# Designing a minibinder against a halobacterial universal stress protein

The target is a nucleotide-binding universal stress protein of the UspA family, from Halobacteria.

Target sequence: MQRALVVVDDTDAHRKLLQEAAEFTKNTDSELVLFSWLTPERVEENFDALESIERMEGTTYSEPDALDAARTFAREFANETLGHAEGTVEYEIATRIVDDDDVGTAILDTADEKGCDHVFIAGRKRSPTGKVLFGDTTQQVILNFDGPVTTMMN

Starting binder: SEEEKEKLEKLREAILEVIEKLEENVKEAIEKNPDAHGAYTILVKEVIAILWKRYRERKAEAEAQ

Modelled complex:
């Protein structure tokens, strides 16, 4: 494993996932690519809120950079999750603004662009029938990634 | 500066209303798609910080008048 893409978010499953990926790369030349993302709708909701105050005030504020917010999350998440682990894990951060329907494609495209030969992605465990279900994004990645895919449920 | 006091109070009320809406949006995002809420929470915190910074600036301006 030379480079691995890891999807990050603020859940216990994603914490365990990042810890597993870091263990695989510990004391090696391998690197992680942390994938963090937002939807355009969520970005628009925040900027609309800021605009409502700007309109009332008759002024313009500097808008926060949404890609930078996603990067900040990934960095803080990694620092908090990996803590004082020995054998510093090297990583870079990839950020995207994409609709929910396009996240799987964005993950696959990013993995290809960054030369990743492994993907770590969280899945969902619960279903009405008790069967293991992969979300649409995770299923798309499993079916279309040319290499190992590691999932962490729950 | 009674006019500025009224403007400052209106600004404060508007900011609180926006913050309440943003916090509701975060809770909704977590419930609907818990896998995509971490970056959104950061963005919301940054917008809230901008709003309160602006409020503090306006308060300082009103006190100088």
């Amino acid at each position: 494993m030379q480079r691995a893409l890891v999807v990050v978010d603020d859940t216990d499953a994603h914490r365990k996932l990042l810890q597993e990926a870091a263990e695989f790369t510990k004391n090696t030349d391998s690197e992680l690519v942390l994938f963090s993302w937002l939807t355009p709708e969520r970005v628009e909701e925040n900027f609309d809120a800021l605009e409502s105050i700007e309109r009332m005030e008759g002024t313009t504020y500097s808008e926060p950079d949404a890609l930078d917010a996603a990067r900040t999350f990934a960095r803080e998440f990694a620092n908090e999750t990996l803590g004082h682990a020995e054998g510093t894990v090297e990583y870079e951060i990839a950020t995207r603004i994409v609709d929910d329907d396009d996240v799987g494609t964005a993950i696959l495209d990013t993995a290809d662009e960054k030369g990743c030969d492994h993907v770590f992605i969280a899945g969902r465990k619960r279903s009405p029938t008790g069967k293991v279900l992969f979300g649409d994004t995770t299923q798309q990645v499993i079916l279309n990634f040319d290499g190992p895919v590691t999932t962490m449920m729950n | 500066s009674e006019e500025e006091k009224e403007k400052l109070e209106k600004l404060r009320e508007a900011i609180l209303e926006v913050i309440e809406k943003l916090e509701e949006n975060v809770k909704e995002a977590i419930e609907k798609n818990p896998d995509a809420h971490g970056a959104y929470t950061i963005l919301v915190k940054e917008v809230i910080a901008i709003l309160w910074k602006r409020y503090r600036e306006r308060k300082a301006e009103a006190e100088a008048q």

All structures and binding effects described here are computed predictions, not measurements.

## Round 1

The starting binder is our first template, meaning the best design so far. What does K10P + N25H + A29E + Y40S do to it?

Result: Predicted affinity falls sharply, and no reliable complex emerges. Serine is too small to replace binder Y40, which lies against target L38 and R42 and hydrogen-bonds to target E45. Proline may also disturb the first helix.

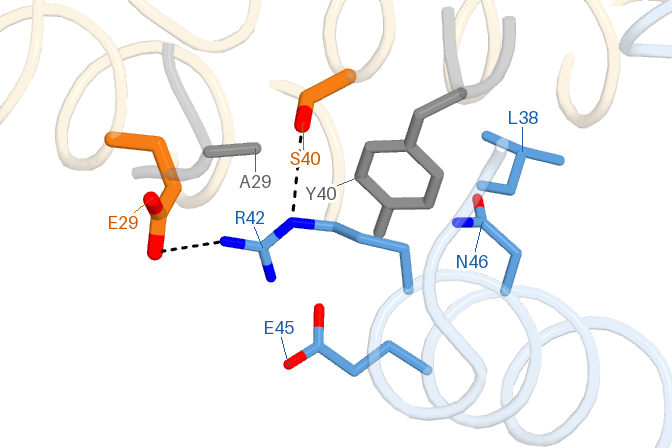
Y40S and A29E near target L38, R42 and E45, with old side chains gray, new ones orange and target residues blue. Only one of the repeated predictions is pictured each time, with dashes for its possible hydrogen bonds; the discussion ignores those that don't recur across predictions.

## Round 2

How does D35S + L43Q + R54F fare?

Result: Predicted binding is greatly reduced, and the binder's placement becomes uncertain. Binder L43 nestles among target V43, N46, P64, A66 and A69, a mostly nonpolar patch that probably suits glutamine poorly. Phenylalanine also cannot keep binder R54's salt bridge to target E57.

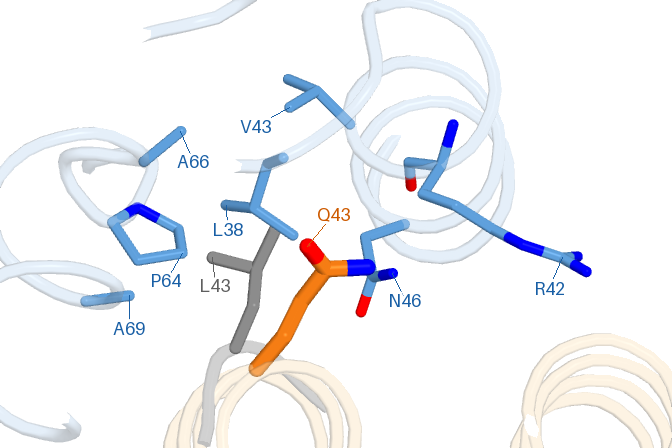
L43Q overlaid on the template's pose, near target V43, N46, P64 and A69.

## Round 3

What follows from H37F + L43E + V44W + L51N, all in the second helix?

Result: Predicted affinity decreases steeply, with no dependable binding mode. Binder L43 and L51, the latter resting on target I53, both turn polar. Burying a charge at binder position 43 could be especially costly.

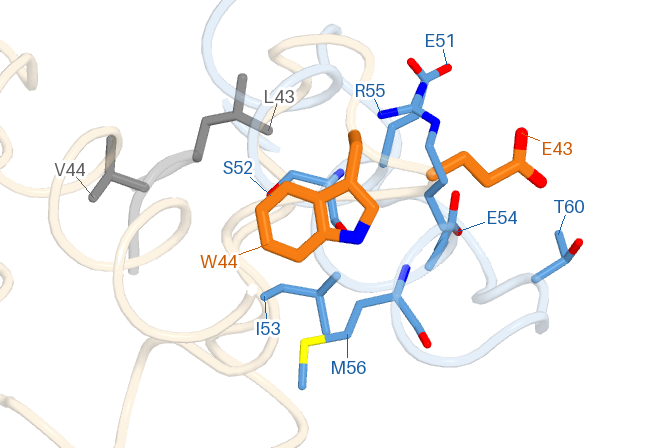
L43E and V44W overlaid on the template's pose, with target S52, I53 and M56.

## Round 4

Will G38K + L43M + R54K help or hurt?

Result: Predicted affinity drops far below the template's, and the complex is unresolved. Two changes are chemically mild, but binder G38 hydrogen-bonds through its backbone to target D9, an approach that may leave no room for lysine.

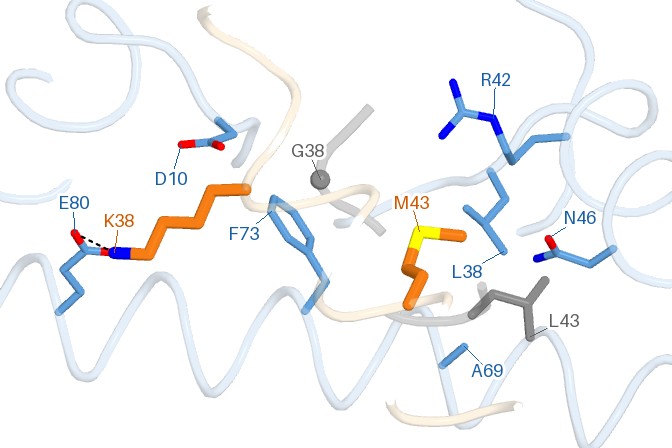
L43M and G38K with target D10, L38, A69 and F73.

## Round 5

What about E28K + Y40W + L43Q?

Result: Predicted binding is much reduced, without a trustworthy pose. Binder E28 has no steady target contact, so suspicion falls on the polar replacement for L43 and the bulkier ring replacing Y40.

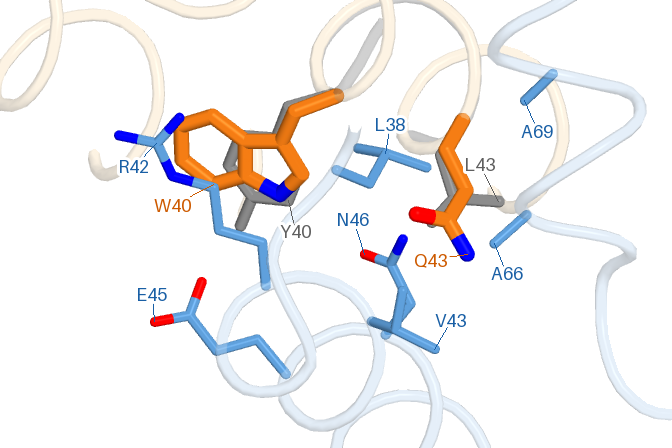
L43Q and Y40W near target L38, R42, E45 and N46.

## Round 6

Where does I30R + A36N take the design?

Result: Predicted affinity rises, and this becomes the template. The contacts do not explain why. Binder N36 keeps alanine's backbone hydrogen bond to target D9 and its contact with target W37, binder R30 finds no steady partner, and binder L11 loses touch with target M56.

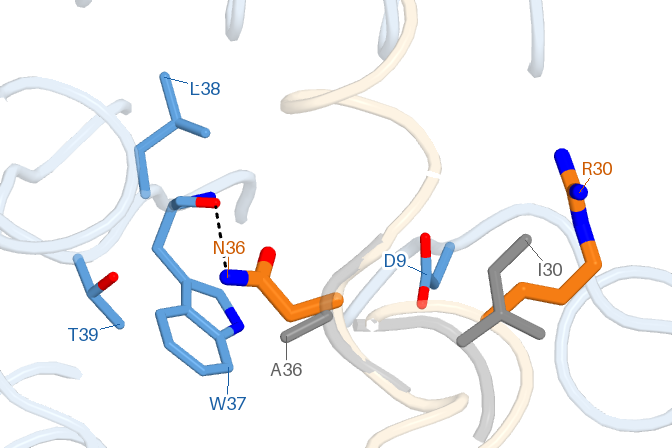
A36N and I30R with target D9, W37 and L38.

## Round 7

How does the template respond to L11M + V18L + L43I + E46L?

Result: Predicted affinity falls steeply, leaving no credible pose. Binder V18 fits against target A49 and I53, where leucine adds bulk, while isoleucine moves the branch point at binder position 43. Shape may matter as much as hydrophobicity here.

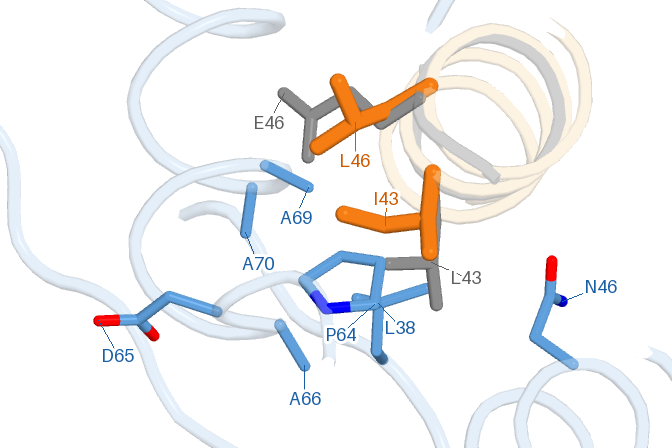
L43I and E46L overlaid on the template's pose, near target P64, A66 and A69.

## Round 8

What comes of P34R + D35I + A39L, in and beside the connecting loop?

Result: Predicted affinity decreases. This is despite a salt bridge from binder R34 to target D100, and binder L39 reaching beyond target L38 and A70 to S36, W37, A69 and F73. The salt bridges from binder D35 to target R124 and binder R54 to target E57 disappear. Leucine may be wedging into a space better suited to alanine.

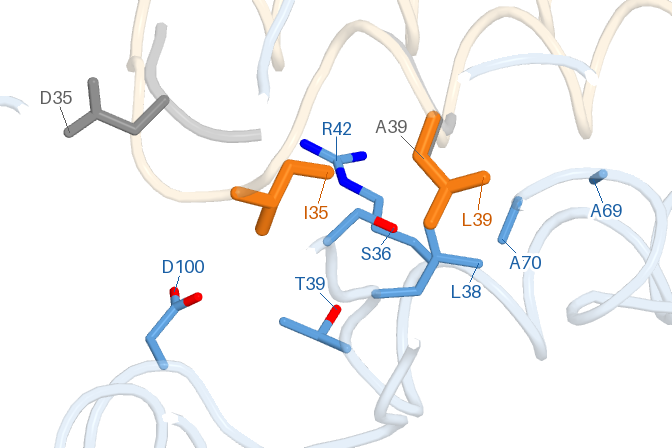
A39L and D35I near target L38, T39, R42 and A70.

## Round 9

What is the effect of L43V + R54M?

Result: Predicted binding is reduced. The shorter binder V43 touches only target L38 and N46, giving up target V43, P64, A66 and A69. Binder M54 lies against target I53, E57 and Y61 but cannot form a salt bridge. Either loss could contribute.

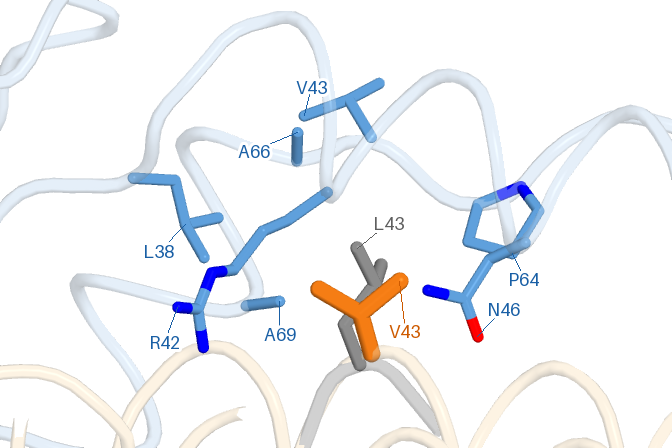
L43V among target L38, V43, N46, P64 and A69.

## Round 10

How do two isomer swaps in the first helix, L11I + L22I, turn out?

Result: Predicted affinity falls. Binder I11 adds a contact with target M56, but binder I22 keeps only target A49 and loses N46. Binder H37 also parts from target D10, suggesting that branching close to the backbone alters how the binder sits.

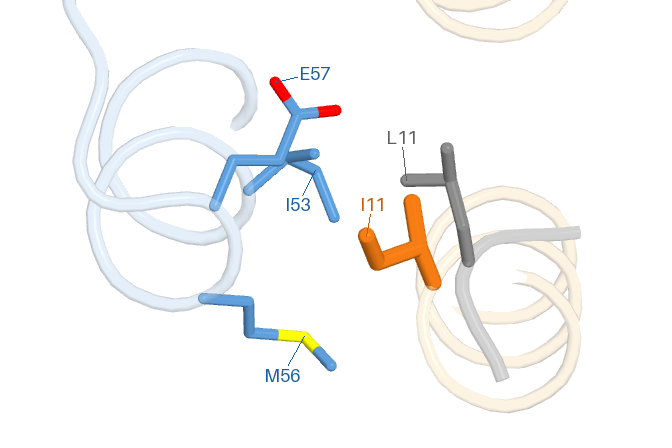
L11I beside target I53, M56 and E57.

## Round 11

What happens with P34R + H37Y + E46M?

Result: Predicted binding is essentially unchanged, so the template stays. Methionine removes the like-charge pairing of binder E46 with target D68 and lies along target P64, D68 and A69. Binder Y37, however, lacks histidine's hydrogen bond to the backbone of target D10. Gains and losses may cancel.

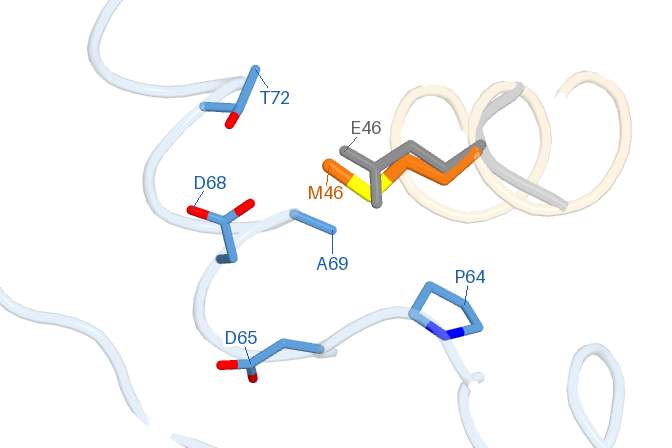
E46M near target P64, D68 and A69.

## Round 12

Is N36Y + L51I + R54Y a gain or a loss?

Result: Predicted affinity decreases markedly. Binder Y36 only grazes target D9, losing the backbone hydrogen bond and the contact with target W37. Binder I51 draws back from target L50 and I53. A hydrogen bond from binder Y54 to target Y61 apparently cannot compensate for these losses and the missing salt bridge.

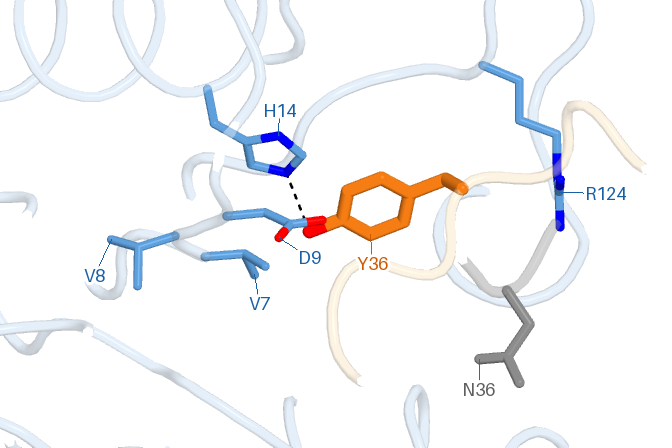
N36Y, with the template overlaid on the new pose, near target V8, D9 and H14.

## Round 13

What should we expect from L22N + P34W + G38N?

Result: Predicted binding is severely reduced, and the binder has no well-defined placement. Asparagine is a polar substitute for binder L22, which rests on target N46 and A49. Binder position 38 also gains a side chain, possibly crowding target D9.

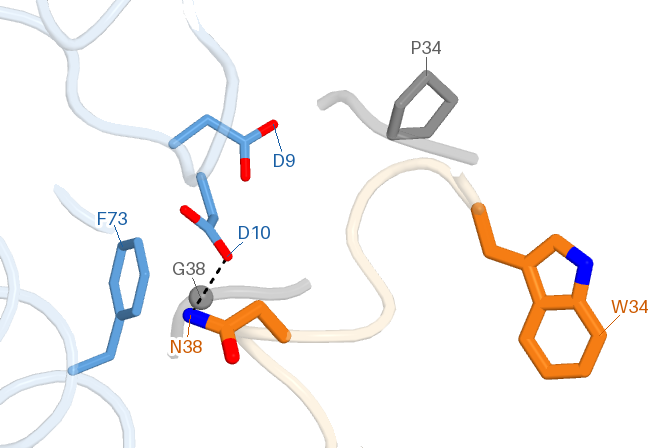
G38N and P34W with target D9, D10 and F73.

## Round 14

How does A29V + D35R + N36R + R54G compare with the template?

Result: Predicted affinity falls a long way, and the binder shifts. Binder R35 loses aspartate's salt bridge to target R124, and binder R36 moves to target D10 and T11. Neither binder position 36 nor 37 now bonds to target D9, while binder G54 scarcely reaches target Y61. Both ends of the interface seem to loosen.

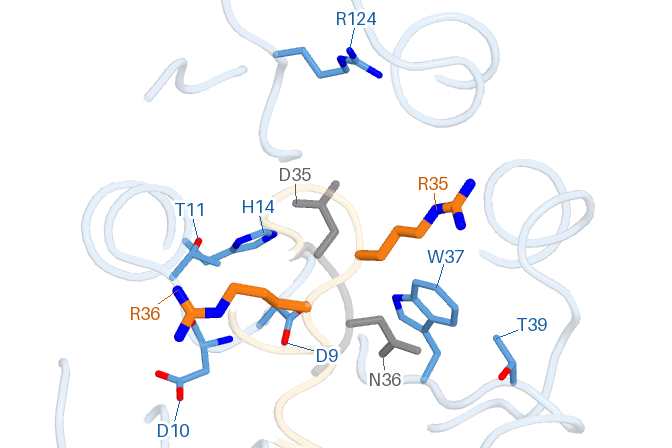
N36R and D35R near target D9, D10, T11 and R124.

## Round 15

What does E17K + H37V + Y40Q bring?

Result: Predicted affinity increases, and all three changes carry forward. Binder V37 keeps the backbone bond to target D9, and binder Q40 hydrogen-bonds to target R42 in place of tyrosine's bond to E45. Binder K17 makes no steady contact, but binder R30 now forms a salt bridge with target D10, perhaps using room that histidine vacates.

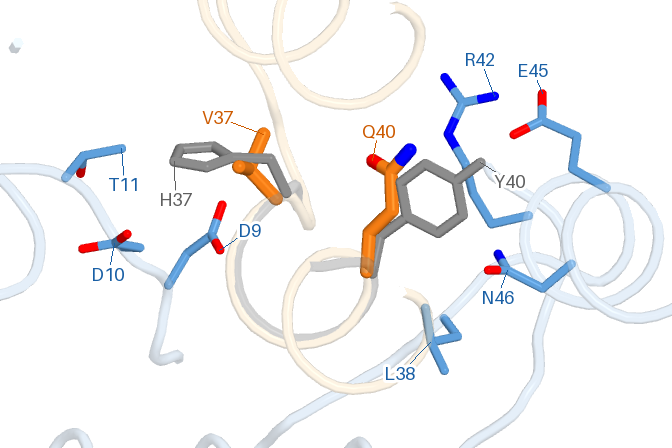
Y40Q and H37V near target D9, D10, R42 and E45.

## Round 16

Which way does L11H + D35Q + V47P go?

Result: Predicted binding is strongly reduced. Binder H11 hydrogen-bonds to target E57, but the salt bridges to target R124 and D10 vanish. Binder P47 retains target L50 while losing N46 and P64. Proline probably distorts the second helix, as binder L43 also leaves target P64.

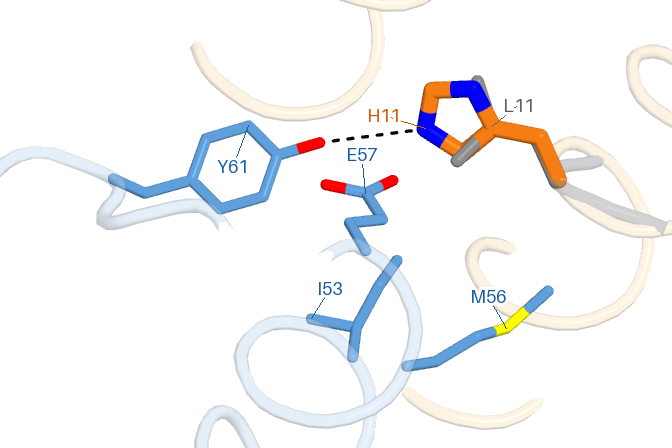
L11H, with the template overlaid on the new pose, near target M56 and E57.

## Round 17

What do L22V + G38A, each a difference of one carbon, achieve?

Result: Predicted affinity falls sharply. Binder V22 hardly reaches target N46 and A49. Binder A38 keeps the backbone bond to target D9 but adds a methyl group against it, and binder R30's salt bridge to target D10 breaks. A gap at one site, crowding at the other, or both could be responsible.

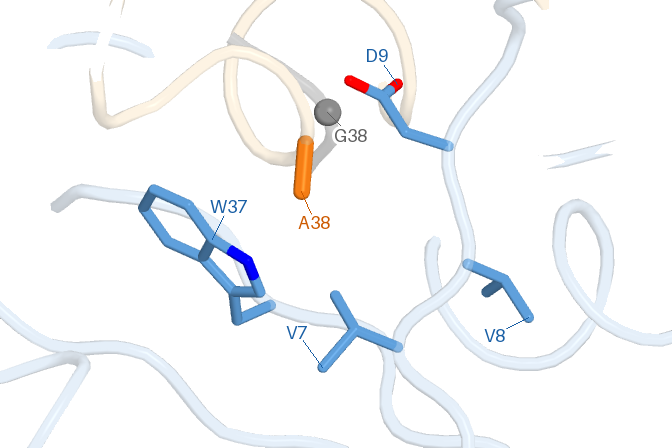
G38A, with the template overlaid on the new pose, near target V8, D9 and W37.

## Round 18

How does K10E + N33Q + P34S + R54H perform?

Result: Predicted binding is improved, giving a new template. Binder R54 has by now lost its salt bridge and only leans on target Y61, whereas histidine hydrogen-bonds to both target E57 and Y61 and lies against them. That is a plausible source of the gain, though it is not tested alone. The other three changed residues only brush the target.

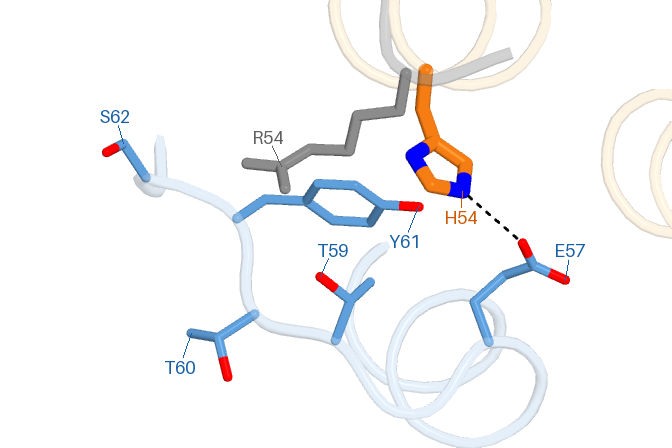
R54H near target E57 and Y61.

## Round 19

What is the outcome of D35G + I42M + I48V?

Result: Predicted affinity rises, and the changes are kept. Binder G35 gives up the salt bridge to target R124, but escapes likely repulsion from target D9 and gains a backbone hydrogen bond to target D100. Binder N36 switches its hydrogen bond to the backbone of target V8. Binder M42 touches target A69, T72 and F73, as isoleucine does, and binder V48 has no steady contact, so the loop offers the clearest explanation.

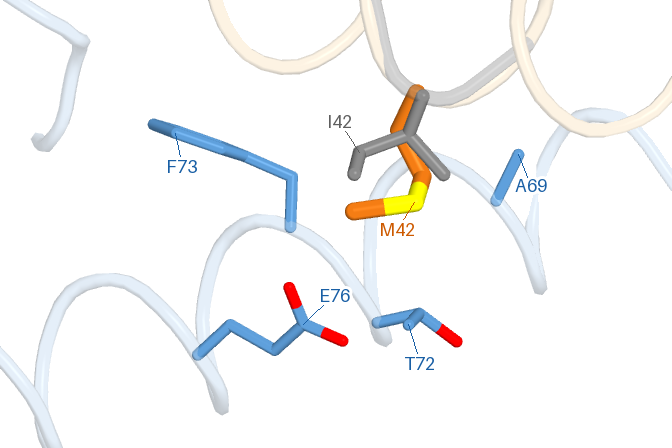
I42M against target A69, T72 and F73.

## What this target wants from a binder

The round 19 design is the best overall, with a confidently modelled interface and predicted binding far better than at the start.

Final binder: SEEEKEKLEELREAILKVIEKLEENVKEAREKQSGNVGAQTMLVKEVVAILWKHYRERKAEAEAQ

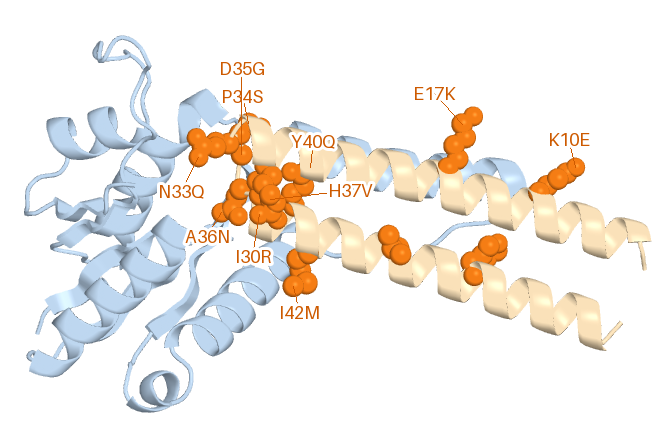
The whole final complex, with the target pale blue, the binder pale orange and side chains that differ from the start as orange spheres.

Because changes always come in groups, preferences at single positions are inferences. The predictions favor a nonpolar core of well-matched shapes. Binder L43 sits among target V43, N46, P64 and A69, and every variant replacing it lowers predicted affinity. Around it, binder A39 meets target L38 and A70, and binder M42 covers target F73. Binder V18 and L22 rest on target A49, while binder I50 and L51 reach target Y61 and I53, respectively.

The loop region works largely through backbone hydrogen bonds, from binder G35 to target D100 and from binder V37 and G38 to target D9. Glycine is favored at binder position 38, and asparagine over tyrosine or arginine at 36.

At the edges, the predictions favor polar partners: binder R30 for target D10, binder Q40 beside target R42, and binder H54 and R58 for target E57.

They disfavor proline within the helices, polar or shortened replacements for the core leucines, and extra bulk at binder positions 38 and 39, even where it adds contacts.